Side-chain swaps in an antibody against the norsolorinic acid synthase carrier domain

A surface that sets acidic side chains beside basic ones and an exposed hydrophobic patch poses a mixed problem: a binder must cover the nonpolar atoms without stranding charges away from water. The carrier domain of norsolorinic acid synthase from Dothistroma septosporum presents such a site, mostly on helices. All structures and binding outcomes here are computed rather than measured.

Target sequence: KADPGKVDEALKIISEESGIALDELTDDSNFTDMGVDSLSSMVITSRLREDLELDLAPDFALFADCPTVASLRTFLAGAA

Starting antibody Fv: VH: QVQLQESGPGLVKPSETLSLTCTVSGFSVSNWLWHWVRQAPGKGLEWLGVILNSDISVYNTPFTSRLTISVDTSKNQFSLKLSSVTAADTAVYYCARLHKGAFAHWGQGTLVTVSS VL: EIVLTQSPDFQSVTPKEKVTITCRASQSIDGLLHWYQQKPDQSPKLLIKRVSELASGIPSRFSGSGSGTDFTLTINSLEAEDAATYYCQQYFMMRTTFGQGTKLEIK

Folding the sequences together gives this model.
């Protein structure tokens, strides 16, 4: 089970790499709709693996696997 | 232990292309954000750009037309090419690894002089 | 683009004194502000990450603080080996910038 602090750090990484203010990342937020482009998505994925020590599949794709903040929370809860 | 080592010609003629390679030991180049930073003699640090694993790169705005950063996973290396150089490009060039937004690992730096 | 302006550009210092270096950002930054030490003919060395966290192996006489646009590096009791140039650095959206540097010399 994922550490609750890892979800908070993941949202901070997304905020830092997308420019979206952290308080605008609510559970309903869709990353593509909020402006996370494909380059940002790839950098976010790299930082999630390395900074949070997450074991993400080689083909993990943020937009496809975790399109919203809510889905990211669910994913991180199962990834532990 | 992660180690970074710059290599390449120390002298480049004006209008030609400056080409450097960073060899990475102790870690795979394909898993991290790899940066080039330079420092003109007596001046401050200037970020040049970053590459993420393959052909995805971001360059500092003044360099977008002249700079290419690339990676060679078979040799565990990443490289810099800066075209159309002038004396203003004379600098010590560093490769560096980004981790949590900071550069904890730097190469030793290599001086490249642009001169006729 | 975020511009970092350090103050002072130069400072002559006496050992054992407290030294304060500031870094002002052109817009607010959220905690990815770092400090580096660079001695002549050497690569930069990470001192402080995320405003206030000492990097591994860095003496406790170094500390960092700040938020928003105003950040400070403090050397609580200067030692002769601390003569160097110090840079702040910020990271935002895959891009980074450095301050222009602050050179400390021993009187």
């Amino acid at each position: 089970k994922a550490d609750p602090g890892k979800v908070d750090e993941a949202l901070k990484i997304i905020s830092e790499e997308s420019g979206i203010a952290l308080d605008e990342l609510t559970d309903d937020s869709n990353f593509t709709d909020m402006g996370v482009d494909s380059l940002s998505s790839m950098v976010i994925t790299s930082r999630l693996r390395e900074d949070l020590e997450l074991d993400l599949a080689p083909d993990f794709a943020l937009f496809a696997d975790c399109p919203t903040v809510a889905s990211l929370r669910t994913f991180l809860a199962g990834a532990a | 232990q992660v180690q970074l080592q710059e290599s390449g010609p120390g002298l480049v003629k004006p209008s030609e292309t400056l080409s450097l390679t960073c060899t990475v030991s102790g870690f795979s180049v394909s898993n991290w954000l790899w940066h080039w930073v330079r420092q003109a003699p007596g001046k401050g640090l200037e970020w040049l750009g970053v590459i993420l694993n393959s052909d995805i790169s971001v360059y500092n705005t003044p360099f977008t037309s002249r700079l290419t950063i690339s990676v060679d996973t078979s040799k565990n290396q990443f490289s810099l090419k800066l075209s159309s150089v002038t004396a203003a490009d004379t600098a010590v060039y560093y490769c560096a690894r980004l981790h949590k937004g900071a550069f904890a690992h730097w190469g030793q730096g290599t001086l490249v002089t642009v001169s006729s | 683009e975020i511009v970092l302006t350090q103050s002072p550009d130069f400072q002559s210092v006496t050992p054992k004194e407290k030294v304060t270096i500031t870094c002002r950002a052109s817009q607010s930054i959220d905690g990815l502000l770092h400090w580096y030490q660079q001695k002549p003919d050497q690569s930069p060395k990470l001192l402080i990450k995320r405003v206030s966290e000492l990097a591994s192996g860095i003496p406790s006489r170094f500390s960092g603080s700040g938020s928003g646009t105003d950040f400070t590096l403090t050397i609580n009791s200067l030692e002769a080996e601390d003569a160097a140039t110090y840079y702040c650095q910020q990271y935002f959206m895959m891009r980074t910038t450095f301050g222009q540097g602050t050179k400390l010399e021993i009187k």

HC and LC mark the binder's heavy and light chains, each numbered sequentially rather than by an antibody convention. Every round alters the best design so far.

Round 1 swaps LC Met93 to Gln, and the variant wins on predicted affinity against the starting design. In CDR-L3, methionine lies against target Glu17 and Ser18 and forms a backbone-to-backbone hydrogen bond with Glu16. Glutamine instead hydrogen-bonds to the Ser18 backbone, which may outweigh those contacts and a lost one between HC Ile56 and target Leu39. The swap is kept.

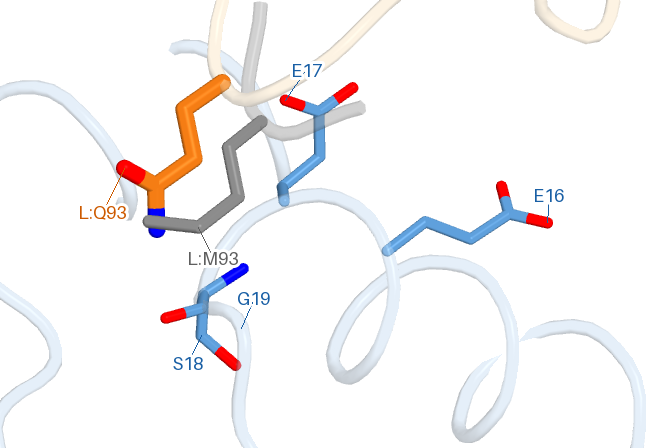
LC Met93 to Gln, with the old side chain in gray, the new one in orange, and target Glu16, Glu17, Ser18 and Gly19 in blue. These views use one predicted model apiece and draw its polar contacts as dashes; the text counts only contacts that most of the models share.

In round 2, the sequence containing HC Trp32 to Tyr is predicted to bind about as tightly as before. The CDR-H1 tryptophan rests against target Glu50 and hydrogen-bonds to it, whereas tyrosine finds no lasting partner. New contacts of HC Leu33 with target Arg47 and LC Gln93 with target Glu17 may compensate. Tryptophan stays.

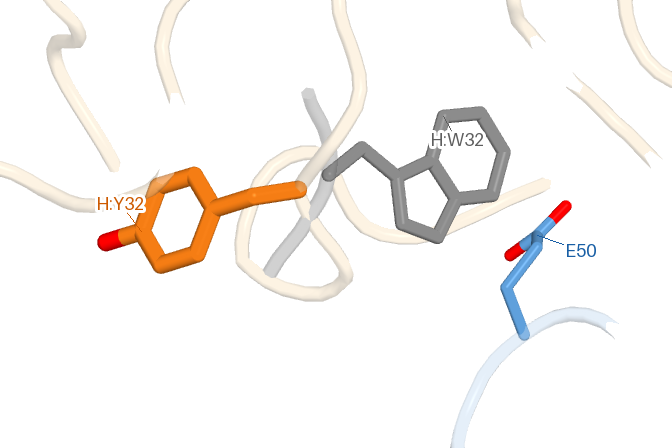
HC Trp32 to Tyr beside target Glu50.

In round 3, HC Leu52 to Tyr leaves the antibody a far weaker predicted binder. This CDR-H2 leucine meets target Met42 in the hydrophobic patch. The variant cannot be placed reliably on the target, so crowding by the larger, more polar ring is only a possible cause. Leucine is retained.

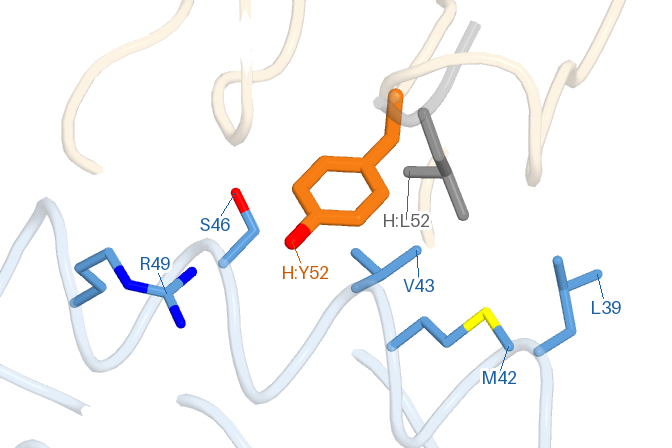
HC Leu52 to Tyr with target Leu39, Met42, Val43, Ser46 and Arg49.

Round 4, LC Leu32 to Asn, strengthens modelled binding. Both side chains contact target Glu16 from CDR-L1, but an amide is plausibly a better neighbor for a carboxylate. Elsewhere, HC Leu33 gains target Arg47, HC Ile56 regains Leu39, HC Leu52 shifts from Met42 to Ser46, and HC Trp32 loses its hydrogen bond to Glu50, so the benefit may not be purely local. Asparagine is carried forward.

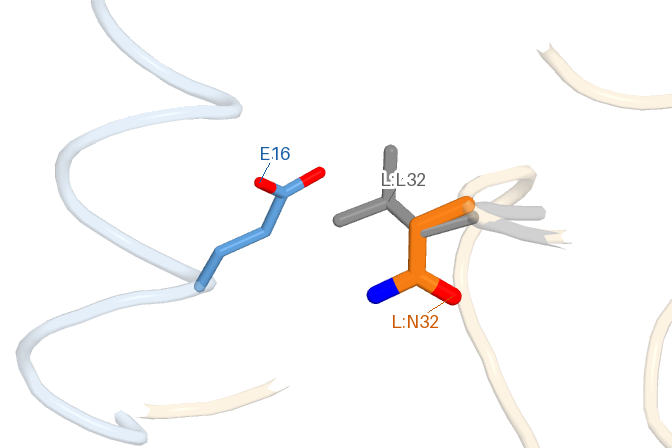
LC Leu32 to Asn beside target Glu16, with the old binder laid onto the new pose.

In round 5, LC Tyr91 to Asn is estimated to diminish binding greatly. The CDR-L3 tyrosine both lies against target Glu17 and hydrogen-bonds to it. Asparagine is probably too short to do the same, although the variant yields no dependable structure to confirm this. The swap is dropped.

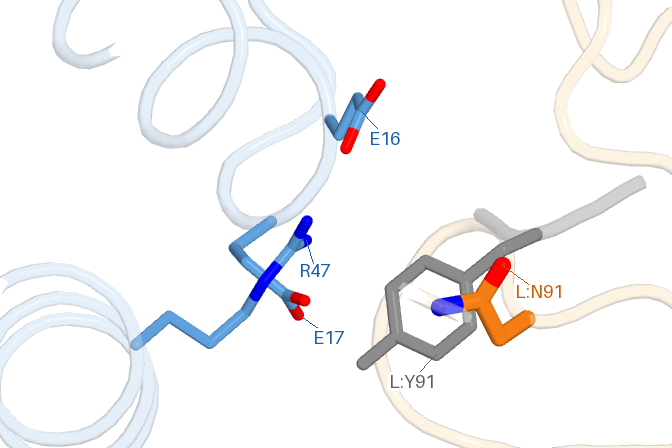
LC Tyr91 to Asn with target Glu16, Glu17 and Arg47.

Once round 6 changes LC Tyr91 to Trp, the binder is expected to grip more loosely than the best design so far. Tryptophan preserves both the packing and the hydrogen bond with target Glu17. However, LC Gln93 loses its hold on Glu17 and meets target Ser18 and Gly19, while LC Met94 gains Leu39. The bulkier ring may displace the loop, and tyrosine stays.

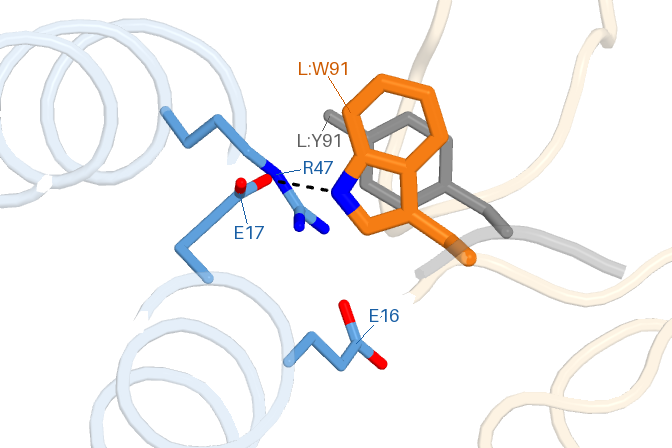
LC Tyr91 to Trp with target Glu16, Glu17 and Arg47.

Round 7 combines HC Ile56 to Met with LC Tyr91 to Leu, and the variant loses on predicted affinity. In CDR-H2, methionine covers target Leu39 and Met42 as isoleucine does. The new leucine cannot hydrogen-bond through its side chain and only grazes target Glu16, Glu17 and Arg47. HC His99 gains a hydrogen bond to target Asp51, but HC Asn31 and Leu52 lose target Ser46. The contacts suggest the tyrosine loss matters, though neither swap is isolated. Neither is kept.

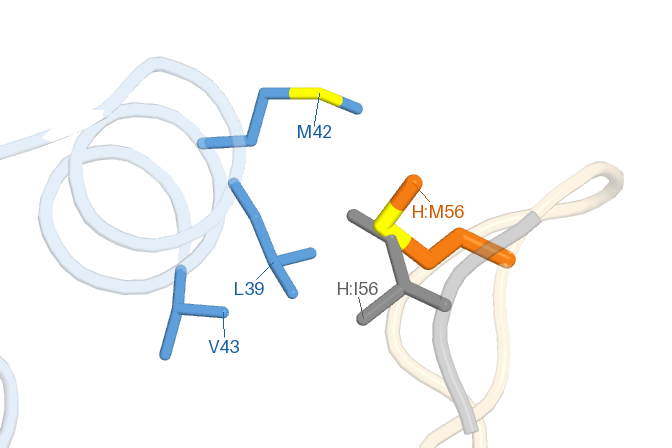
HC Ile56 to Met with target Leu39, Met42 and Val43.

In round 8, the sequence returning LC Gln93 to Met is computed to bind more tightly. Glutamine's hydrogen bonds to the backbone of target Glu17 and Ser18 give way to methionine lying along Glu17, Ser18 and Gly19, while the backbone bond to Glu16 persists. This reverses round 1, perhaps because LC Asn32 is now present, but the contacts do not settle why. Methionine is carried forward.

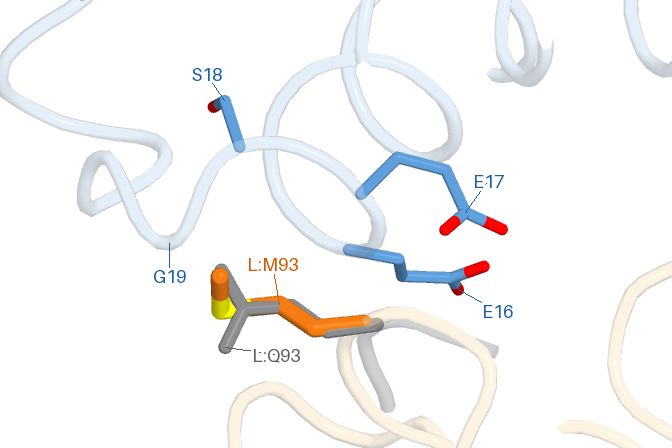
LC Gln93 to Met with target Glu16, Glu17, Ser18 and Gly19.

In round 9, LC Arg50 to Trp makes the antibody a weaker predicted binder. The CDR-L2 arginine forms salt bridges with target Glu9 and Glu16, despite sitting near the positive Lys12 and Arg47. Tryptophan touches Lys12 and Glu16 but offers no charge. The salt bridges appear to be worth more than relief from repulsion, and arginine stays.

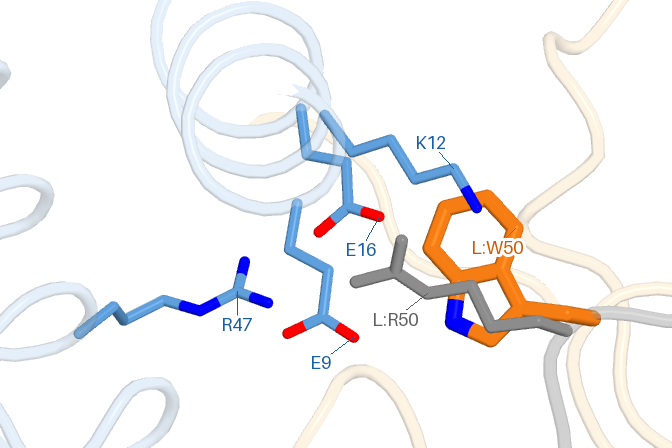
LC Arg50 to Trp with target Glu9, Lys12, Glu16 and Arg47.

Round 10, HC Asn53 to Leu, weakens modelled binding. The asparagine only brushes target Met42, and leucine makes no persistent contact. LC Met94 gains target Leu39, but HC Asn31 and Leu52 lose target Ser46, and HC Leu33 loses Val43. Asparagine may therefore act indirectly by shaping CDR-H2, and it is retained.

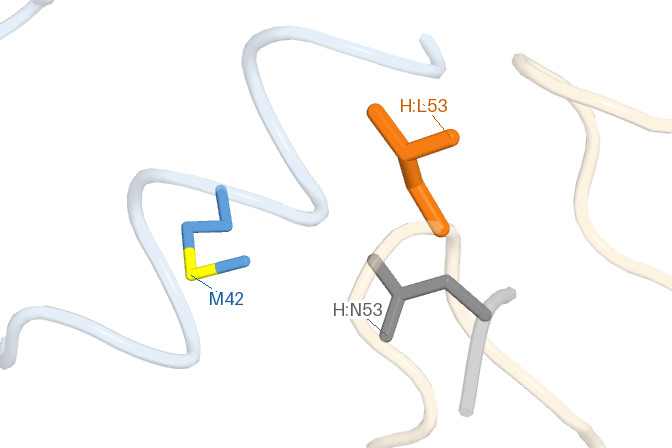
HC Asn53 to Leu beside target Met42.

In round 11, LC Tyr91 to Pro together with LC Phe92 to Tyr is estimated to diminish binding sharply. The original residues contact target Glu17 and Gly19, respectively, and the variant has no trustworthy placement. Proline removes the hydrogen-bonding ring and may distort CDR-L3, but the swaps' effects cannot be separated. Both are discarded.

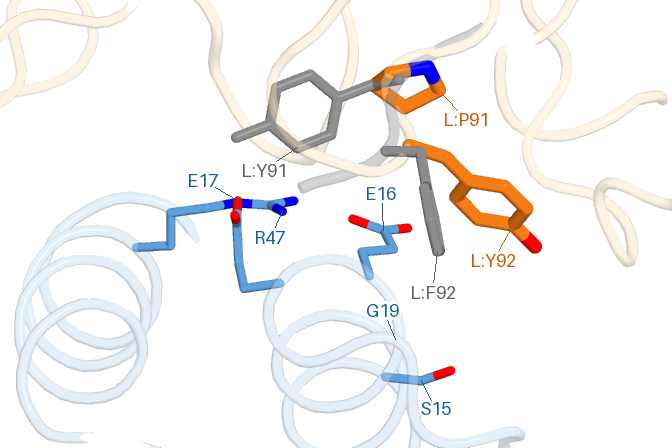
LC Tyr91 to Pro and LC Phe92 to Tyr, laid onto the earlier design's pose, with target Ser15, Glu16, Glu17, Gly19 and Arg47.

Once round 12 changes HC Gly101 to Lys, the binder is expected to grip far more loosely. This CDR-H3 glycine sits just within reach of target Arg47. A long, positive side chain could crowd or repel that arginine, or alter the loop, although the variant's binding geometry is too uncertain to tell. Glycine stays.

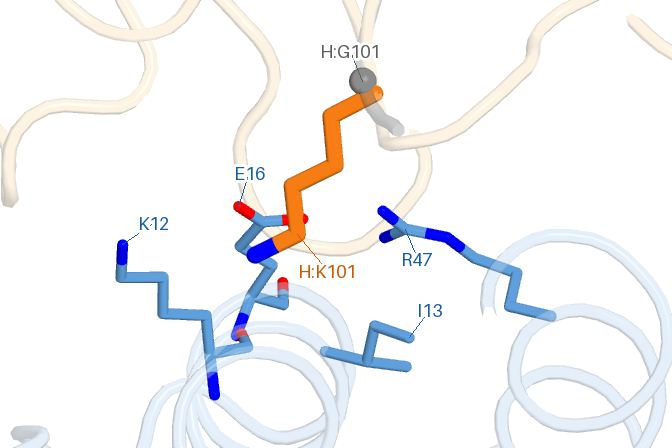
HC Gly101 to Lys, laid onto the earlier design's pose, with target Lys12, Ile13, Glu16 and Arg47.

Round 13 repeats LC Tyr91 to Trp, now alongside LC Met93, and the variant loses heavily on predicted affinity. Tryptophan again keeps the hydrogen bond and packing with target Glu17, and LC Phe92 gains contact with target Glu16. These contacts do not explain the loss. The swap is dropped.

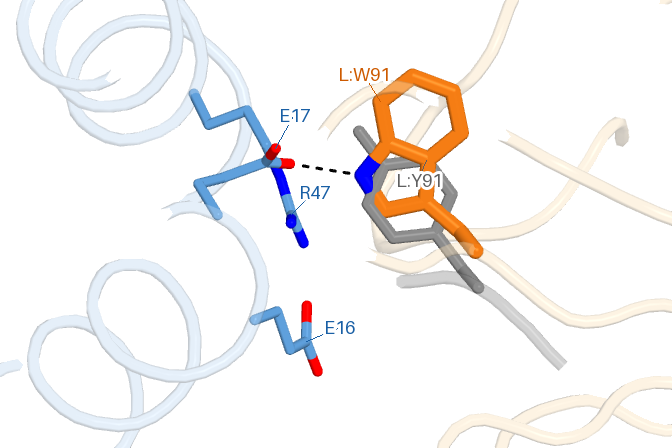
LC Tyr91 to Trp beside target Glu16, Glu17 and Arg47.

In round 14, the sequence containing LC Met94 to Tyr is predicted to bind more loosely. Tyrosine keeps this CDR-L3 position's backbone hydrogen bond to target Glu17 and its contact with Val43, and also reaches Leu39. HC His99 gains target Glu50 and Asp51, but HC Trp32 loses Glu50, and HC Asn31 and Leu52 lose target Ser46. The rigid ring may shift the target against the heavy chain. Methionine stays.

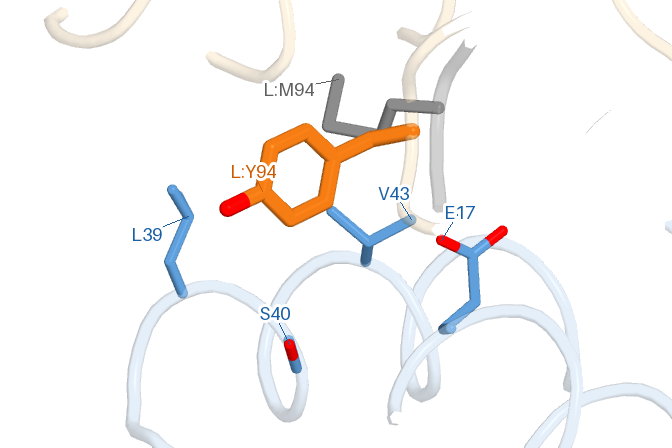
LC Met94 to Tyr with target Glu17, Leu39, Ser40 and Val43.

In round 15, HC Phe103 to Leu and LC Phe92 to Leu together leave the antibody a far stronger predicted binder. Neither residue at HC position 103, in CDR-H3, steadily contacts the target, so any effect there is presumably indirect. At LC position 92, contact moves from target Gly19 to Glu16. HC Asn31 trades its backbone bond with target Ser46 for contact with Glu50, while HC His99 loses Asp51 and LC Asn32 loses Glu16. Smaller side chains may let the loops settle better, but neither swap can be credited alone. Both are kept.

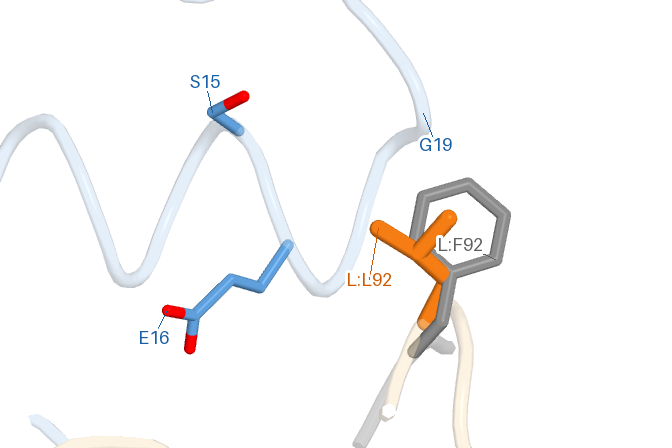
LC Phe92 to Leu with target Ser15, Glu16 and Gly19.

The best design overall is that of round 15, which is predicted to bind far better than the start. It differs by LC Leu32 to Asn, LC Phe92 to Leu and HC Phe103 to Leu.

Final sequence: VH: QVQLQESGPGLVKPSETLSLTCTVSGFSVSNWLWHWVRQAPGKGLEWLGVILNSDISVYNTPFTSRLTISVDTSKNQFSLKLSSVTAADTAVYYCARLHKGALAHWGQGTLVTVSS VL: EIVLTQSPDFQSVTPKEKVTITCRASQSIDGNLHWYQQKPDQSPKLLIKRVSELASGIPSRFSGSGSGTDFTLTINSLEAEDAATYYCQQYLMMRTTFGQGTKLEIK

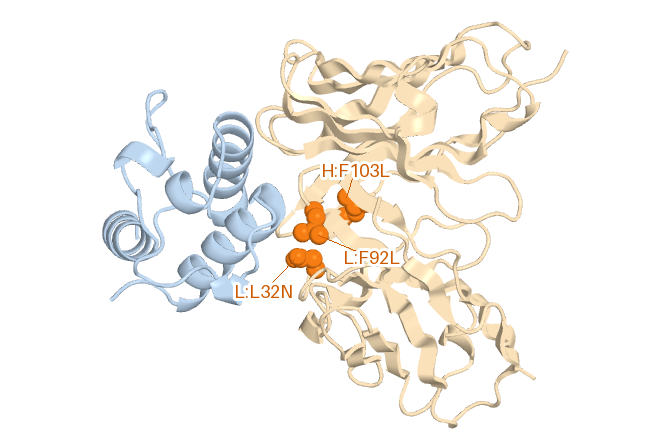
The whole final complex, with the target in pale blue, the binder in pale orange, and side chains that differ from the start as orange spheres.

The predictions favor a light chain that meets the target's acidic residues with polar partners: LC Arg50 bridging Glu9 and Glu16, LC Tyr91 bonding to Glu17, and an amide at LC position 32. They favor flexible or aliphatic side chains nearby, with LC Met93 along target Glu17 to Gly19, and LC Met94 and HC Leu33, Leu52 and Ile56 over the target's Leu39, Met42 and Val43 patch. Leucines at LC 92 and HC 103 are favored as a pair. HC Trp32 and Lys100 meet target Glu50 and Asp51, respectively, and tyrosine is tolerated in place of that tryptophan. The predictions disfavor replacing LC Tyr91, even with a ring that keeps its contacts, and trading the charge of LC Arg50 for tryptophan. They also disfavor tyrosine at HC 52 or LC 94, leucine at HC 53, and lysine in place of HC Gly101 beside target Arg47.